Antibody variants against an Activator of Hsp90 ATPase homolog 1-like protein

The target was an Activator of Hsp90 ATPase homolog 1-like protein from Actinomycetes, possibly a single domain of it: MRSTSARAEIEVAVDPLHAFTAFTAEIDQWWVPGPINYFRADVATGMEIEPGLGGRVLEHRDPHPALVIAEVIDWQPGRLLKLRGIVDDTETEIRFDPTVAGTRIRVHQYLLPGGTEAFLFWPNVLGWLIPYVEPSPSKGK

The starting antibody Fv, numbered sequentially along each chain, was: VH: QVQLVQSGAEVKKPGASVKVSCKAFGYTSTDYFLHWVRQAPGQGLEWVGWILIAIGYPNYAQKFQGRVTMTRDTSISTAYMELSRLRSDDTAVYYCARLANDAVYMDIWGQGTMVTVSS VL: DIQMTQSPSSVSASVGDRVTIACRASESIDQGLNWYQQRPGKAPQLLIYAADKLKSGVPSRFSGSGSGTDFTLTINSLQPEDFATYYCQQNVFYPLTFGGGTKLEIK

Predicted starting complex, target first:
């Protein structure tokens, strides 16, 4: 059976704009190298999201031209990022909702008509964001 | 061959602390989450938390906040879970594990460490 | 916390039987569900990840299905080594949570 959607959710102790910035401008600092995160993991050199509507999500392969993996179709700093997959037929929504303690980050990715499978590893990927954005390790928790 | 080997069984009194070790063999990278999961006698599985081995960053289930500490020493490929202020309902087998979704399809469990808390 | 409810809590069956085990999440987890087998005295072992994907080396008589809140593990043509306890586990929300388990016993 083919998966038609994937979702993951974390809460982080930073405000929504910081969380959004970490997810977008700073993605290369926490997007773990490897075959679940890169289309060409053997040659990938980095990840980038160009800011703003119509921005590109790039898998760098220096010195070769970057692979364009998605387009930004909604860009609301501190609130919402929406991506249209170029190399897959998906649409990915990342919401940044304020909480008492910081921000709830919710990823929901769905398969568009003609697609093969949504990205099933979002829970693992978001797990890596936690240590990047948290100002210090959790005590006793 | 990838393997997790845990320290031996412990018997503790209420109010004491226990520190369980988990040594990794056959690993070449520290970029993984090591989970701790416990199982009370005759009961199901309960997630305690994880530690990101590369940087020593822990994430605990809220139930254990304030009582659990997870650490590691990468020079000897060993992680630790310490549980303080023990109660009788902490009696369980404690497993360290690398669960499926932490790395591409890997599922490796230690043999378990029985911790018995009795007065 | 996401509650994972398994049913039945135990089942008796014979070698060669087909068995189904249910797991229900208290909120939608899409396909974010794993199935584990635990033999007596042993650590759990992964059978199925992402609701319906077999781990490499797991026999094809095991299959998983479901999405959202309702999931099923099916074992076709039970073998003697399949008598164990089975757990579902969700990985979408923290804390990670397991079902209460289903013990499969020989009839």
């Amino acid at each position: 059976m083919r998966s038609t959607s994937a979702r993951a959710e974390i809460e982080v102790a930073v405000d929504p704009l910081h969380a959004f910035t970490a997810f977008t401008a700073e993605i290369d600092q926490w997007w773990v190298p490897g075959p679940i995160n890169y289309f060409r993991a053997d040659v990938a050199t980095g990840m980038e999201i160009e800011p703003g509507l119509g921005g590109r999500v790039l898998e760098h392969r220096d010195p070769h031209p970057a692979l364009v993996i998605a387009e930004v179709i909604d860009w609301q700093p501190g609130r919402l990022l929406k991506l249209r997959g170029i190399v897959d037929d998906t649409e990915t929504e990342i919401r940044f909702d304020p909480t008492v303690a910081g921000t709830r980050i919710r990823v929901h990715q769905y398969l568009l008509p003609g697609g093969t499978e949504a990205f099933l590893f979002w829970p693992n990927v978001l797990g890596w964001l936690i240590p990047y954005v948290e100002p210090s390790p959790s005590k006793g928790k | 061959q990838v393997q997790l080997v845990q320290s031996g069984a412990e018997v503790k009194k209420p109010g004491a602390s226990v520190k369980v070790s988990c040594k990794a063999f056959g690993y070449t990278s520290t970029d993984y989450f090591l989970h701790w999961v416990r199982q009370a006698p005759g009961q199901g599985l309960e997630w305690v938390g994880w530690i990101l081995i590369a940087i020593g960053y822990p994430n605990y289930a809220q139930k254990f906040q304030g009582r659990v500490t997870m650490t590691r020493d990468t020079s000897i490929s060993t992680a630790y879970m310490e549980l303080s202020r023990l109660r009788s309902d902490d009696t369980a087998v404690y497993y360290c594990a690398r669960l499926a979704n932490d790395a591409v399809y890997m599922d490796i469990w230690g043999q378990g460490t029985m911790v018995t808390v009795s007065s | 916390d996401i509650q994972m409810t398994q049913s039945p809590s135990s089942v008796s069956a014979s070698v060669g039987d087909r068995v189904t085990i249910a797991c229900r999440a208290s909120e939608s987890i899409d396909q974010g569900l794993n199935w584990y087998q635990q033999r007596p005295g042993k650590a759990p072992q992964l059978l199925i990840y992402a609701a319906d994907k077999l781990k490499s080396g797991v026999p094809s008589r095991f299959s998983g299905s479901g999405s959202g809140t309702d999931f099923t593990l099916t074992i076709n043509s039970l073998q003697p080594e399949d008598f164990a306890t089975y757990y579902c586990q969700q990985n979408v929300f923290y804390p990670l949570t397991f079902g209460g388990g289903t013990k499969l016993e020989i009839k």

All structures and outcomes here were computed rather than measured, and real binding may differ.

The first mutant carried heavy P58Y, light A50E and light D52V, and was predicted to bind far more weakly than the template, meaning the best design so far, here the starting one. Heavy P58 had rested against target P137 and light A50 against target L120, while light D52 grazed target M1. The mutant could not be placed reliably on the target. A charge beside leucine or a large ring in place of proline may have been costly, but the edits could not be separated.

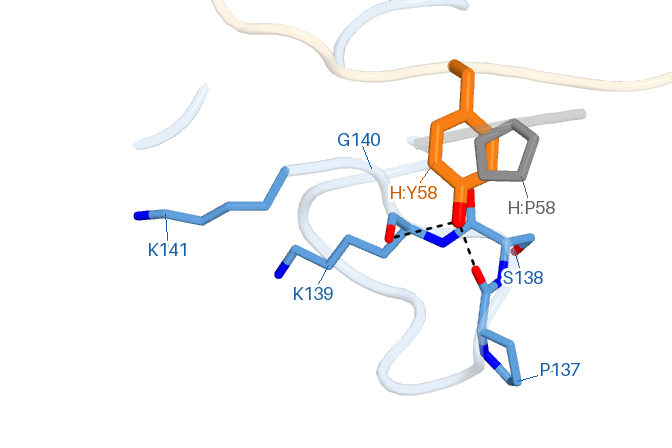
Heavy P58Y beside target P137 to K141, with the old side chain gray, the new one orange and target residues blue. In every panel, a dashed line is a polar contact in that particular model; the text goes by what most predictions agree on, which may be fewer bonds.

With heavy P58Y, heavy D102Q and light N91L, modelled binding was much looser than the template's. Heavy D102 and light N91 had only brushed target N124 and P123, respectively, and no dependable complex emerged to show new contacts. The recurrence of heavy P58Y cast suspicion on losing the proline contact, without proving it.

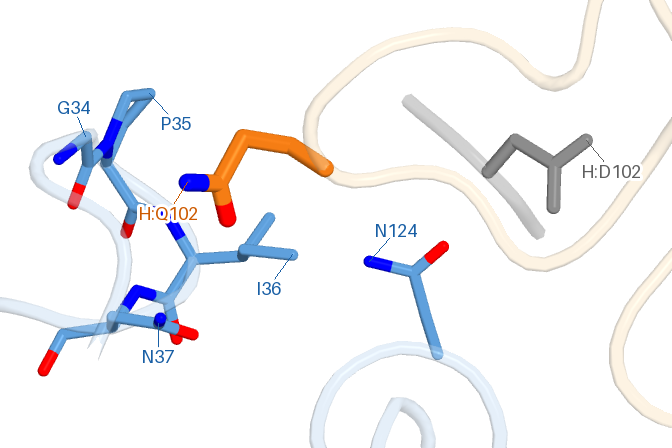
Heavy D102Q, laid onto the template's pose, near target I36, N37 and N124.

After heavy L52I, light N91G and light F93R, the binder showed a large loss in predicted affinity. Heavy L52 had lain against target W128, and light F93 against target E9. Isoleucine branches closer to the backbone than leucine and might have fitted the tryptophan less well, while glycine could have loosened light CDR3. The mutant's position was too uncertain to check either idea.

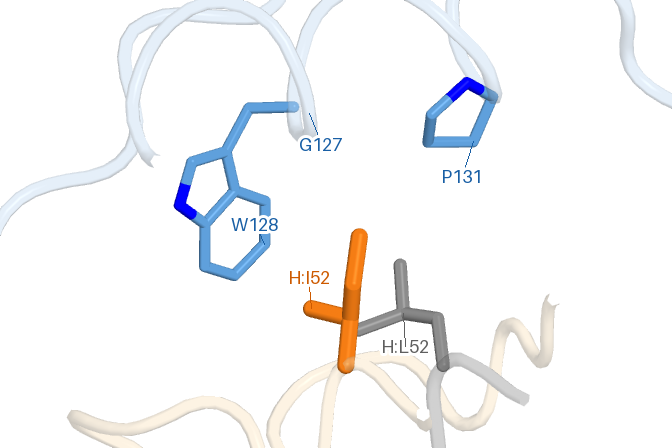
Heavy L52I with target G127, W128 and P131.

Heavy Y57M with light N91W was expected to weaken binding greatly. The heavy Y57 ring had spread across target I130, P131, E134, S136 and P137, a surface that flexible methionine would probably cover less well. Tryptophan at light 91 also added bulk near target P123. Without a trustworthy structure, neither could be singled out.

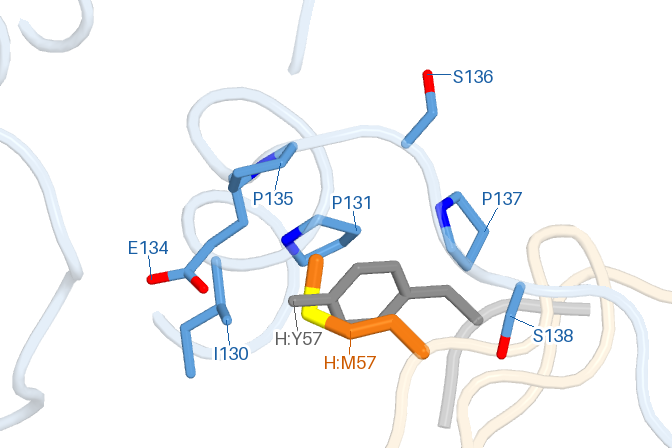
Heavy Y57M among target I130, P131 and E134 to S138.

The mutant with light A50I and light Y94A engaged the target far less strongly in the prediction than the template did. Light A50 had contacted target L120, and light Y94 had leaned on target I10. No clear binding mode remained. Plausibly isoleucine crowded one hydrophobic contact, or alanine emptied the other.

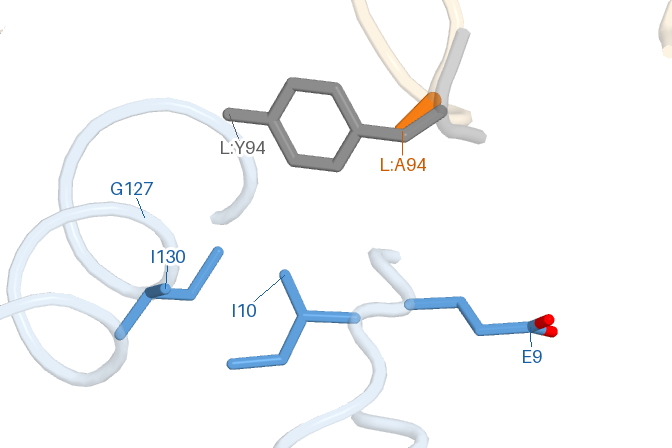
Light Y94A with target E9, I10, G127 and I130.

Next came heavy A54E with light I29L, which helped predicted binding, and both edits entered the template. Neither original residue had a consistent contact with the target. Afterwards heavy E54 still had none, and light L29 just reached target R7. The contacts did not explain the gain, though an effect on loop shape or overall charge was possible.

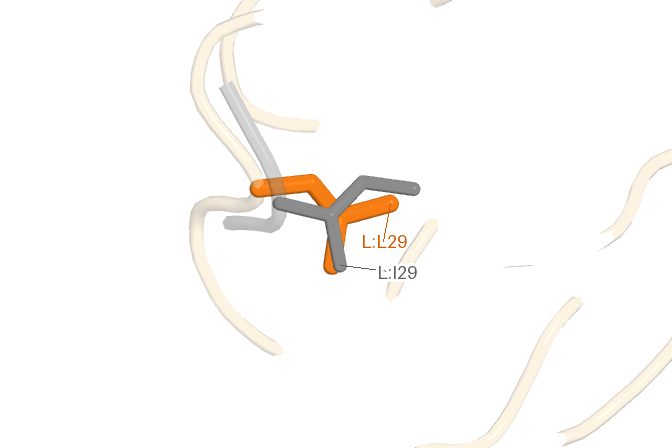
Light I29L, with no target residue close enough to be drawn.

With heavy P58F, heavy V104F and light S28Y, computed binding was much looser than the new template's. Heavy P58 had met target P137, heavy V104 had sat against target F121, and light S28 had skimmed target R7. The added rings may have been too bulky, although no reliable complex showed this. Every mutant with an aromatic residue at heavy 58 had fared badly, always alongside other edits.

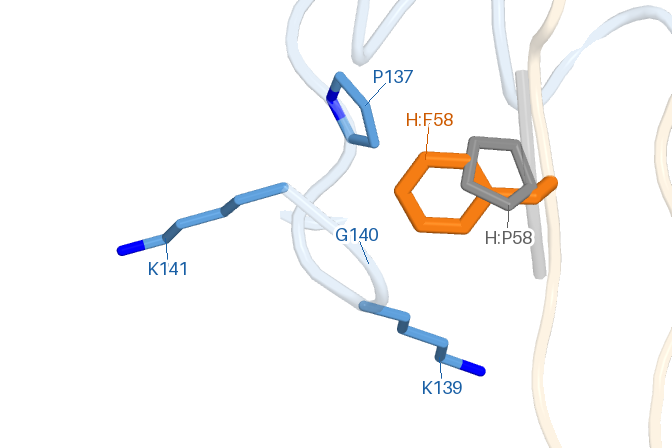
Heavy P58F, laid onto the template's pose, beside target P137, K139, G140 and K141.

After heavy F33I and light D30Y, predicted affinity fell steeply. Heavy F33 had covered target G127 and W128, where glycine leaves room for a flat ring to approach the helix. Light D30 had hydrogen-bonded to target S5 and H108 and formed a salt bridge with target R7. The mutant's placement was unresolved, but removing the ring, the charge or both probably cost it an anchor.

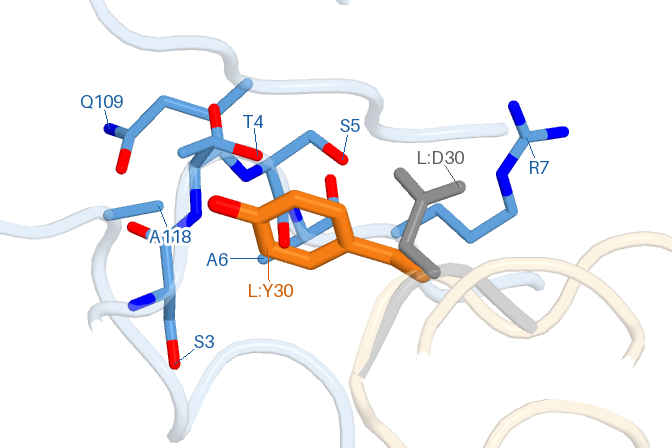
Light D30Y, laid onto the template's pose, near target S3 to R7.

Heavy N101D, light K53N and light F93I were together expected to weaken binding. Light K53 had made a salt bridge with target E117, a hydrogen bond to target S3 and a contact with target L120. The shorter, neutral asparagine kept only a trace of the last. Light I93 still lay against target E9, and heavy D101 grazed target F121 as well as N124. Elsewhere, heavy Y105 gained contact with target I36, while light D52 lost target M1. No single edit could be blamed.

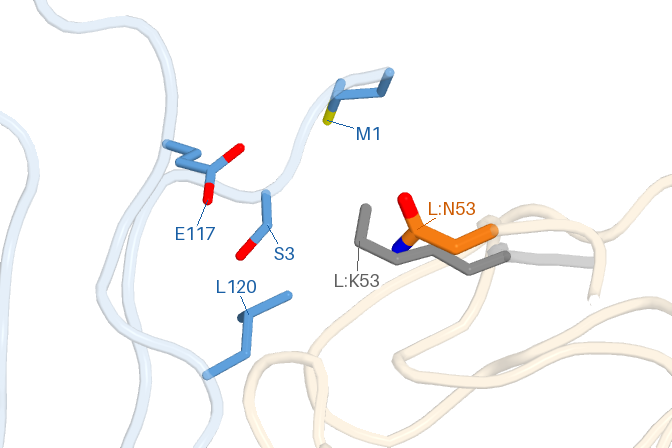
Light K53N with target M1, S3, E117 and L120.

The mutant with heavy V104F, light Q31K and light N91G was modelled as engaging the target less strongly than the template. Heavy 104 exchanged its packing against target F121 for a glancing contact with target I36, suggesting that the ring did not fit where valine had. Light 31 left target S3 and barely reached target S5, and light D52 again lost target M1. Light G91 brushed target P123 much as asparagine had.

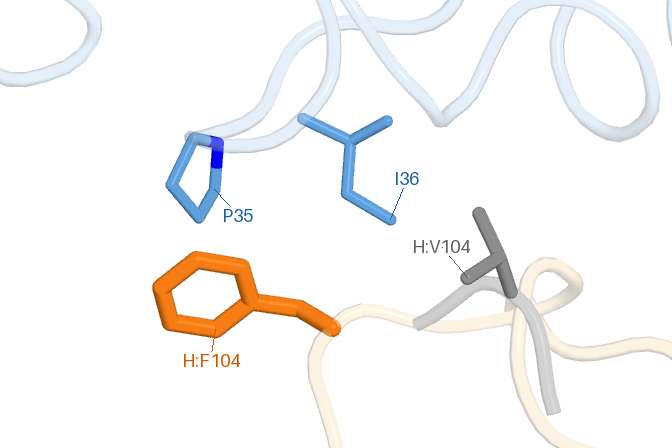
Heavy V104F near target P35 and I36, with the template laid onto the mutant's pose.

The combination of heavy L52E, light D30F and light K53H hurt predicted binding severely. It put a charge where leucine had met target W128, removed the carboxylate paired with target R7, and replaced the lysine paired with target E117. Each was a plausible cost, but there was no credible pose from which to judge them.

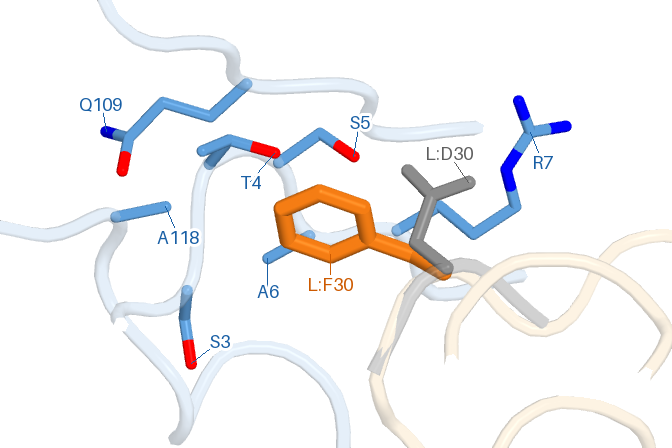
Light D30F, laid onto the template's pose, near target S3 to R7.

With heavy L52Q and heavy Y57P, the binder was predicted to be far looser than the template. Polar glutamine replaced the leucine against target W128. Proline replaced a tyrosine that had covered target I130, P131, E134 and P137 and hydrogen-bonded to the E134 backbone. The new contacts could not be established, as with every earlier mutant at either position, which suggested that this hydrophobic face of heavy CDR2 mattered.

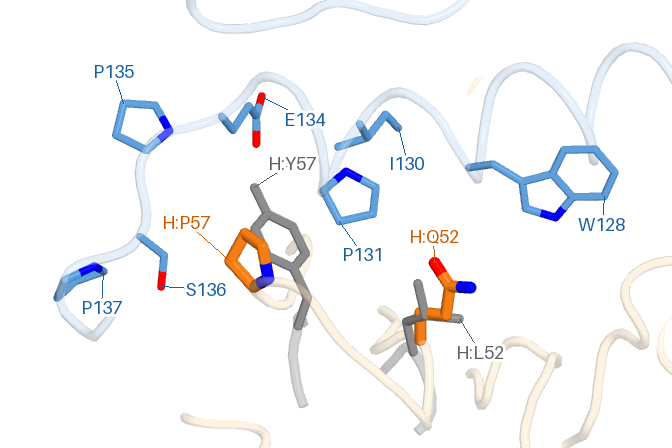
Heavy Y57P and heavy L52Q with target W128, I130, P131 and E134 to P137.

After heavy A100P, light K53N and light F93Q, the binder showed a gain in predicted affinity, and all three edits passed into the template. Heavy 100, previously without a steady contact, now made a backbone hydrogen bond to target N124, perhaps because proline restrained the loop. Light Q93 kept the packing against target E9 and added a hydrogen bond that phenylalanine could not offer. Heavy W50 gained contact with target I130, while heavy D31 lost target W128. Light N53 gave up all of the lysine's contacts, so the salt bridge to target E117 appeared dispensable, at least in this company.

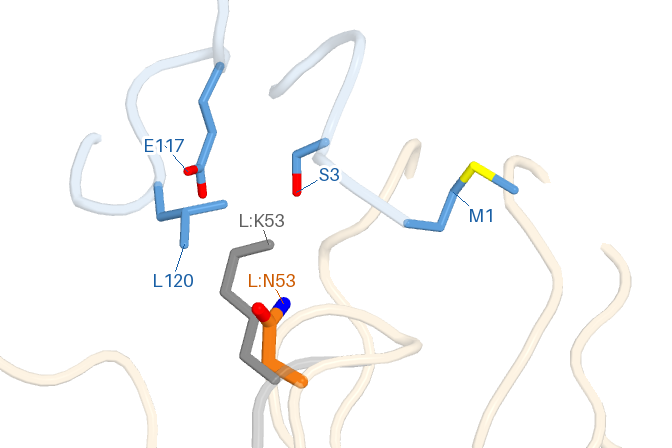
Light K53N alongside target M1, S3, E117 and L120.

Heavy N101F, light K55Q and light Q93R were expected to improve binding, and were carried forward. Heavy F101 retained the backbone hydrogen bond to target N124 and the contact with target W128, and also reached target V32, a hydrophobic setting likely to suit a ring. Light R93 turned the hydrogen bond with target E9 into a salt bridge, despite the like charge of target R104 nearby. Arginine here had also appeared in a much poorer mutant, so its companions or background probably mattered there. Light 55 had no steady contact before or after. Heavy F33 gained contact with target N124, while heavy W50 lost target I130 and heavy P100 lost its bond to target N124. Heavy Y57 lost a hydrogen bond to target E134, though it still bonded to that residue's backbone. The credit belonged to the edits as a group.

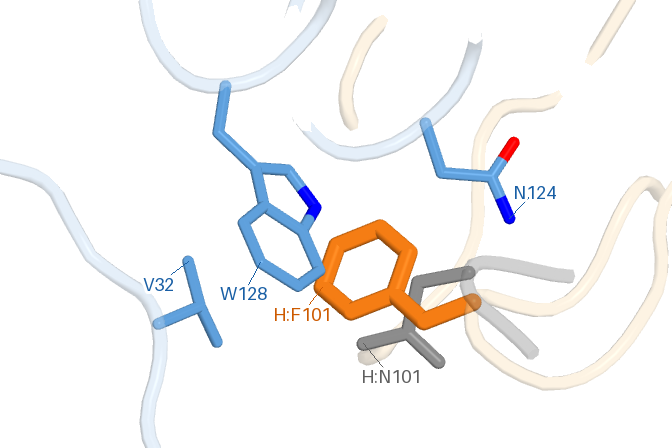
Heavy N101F with target V32, N124 and W128.

That mutant was the best overall and was predicted to bind far better than the start. It carried heavy A54E, A100P and N101F, and light I29L, K53N, K55Q and F93R.

Its sequence was: VH: QVQLVQSGAEVKKPGASVKVSCKAFGYTSTDYFLHWVRQAPGQGLEWVGWILIEIGYPNYAQKFQGRVTMTRDTSISTAYMELSRLRSDDTAVYYCARLPFDAVYMDIWGQGTMVTVSS VL: DIQMTQSPSSVSASVGDRVTIACRASESLDQGLNWYQQRPGKAPQLLIYAADNLQSGVPSRFSGSGSGTDFTLTINSLQPEDFATYYCQQNVRYPLTFGGGTKLEIK

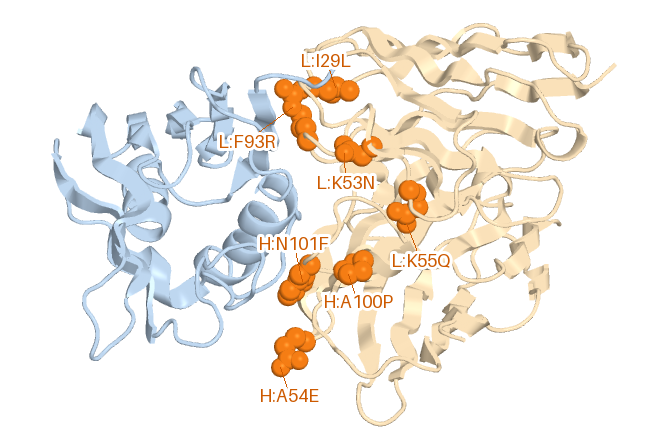
The whole final complex, with the target pale blue, the binder pale orange and side chains that differ from the start as orange spheres.

The predictions favored hydrophobic heavy-chain side chains over the target's helical face and neighboring loops. These included aromatic heavy F33 and F101 around target W128, heavy Y57 across target I130, P131 and E134, and compact heavy P58 and V104 against target P137 and F121, respectively. The heavy CDR3 backbone supplied hydrogen bonds to target N124. Along the target's strand, the predictions favored complementary charges, with light D30 against target R7 and light R93 against target E9. These were supported by a backbone pairing of light V92 with target E9 and by the light Y94 ring on target I10.

They disfavored mutants that removed the rings at heavy 33, heavy 57 or light 94, lost the acid at light 30, replaced heavy L52 or light N91, or enlarged heavy 58, heavy 104 or light 50. Because every mutant combined edits, each of these preferences remained an inference.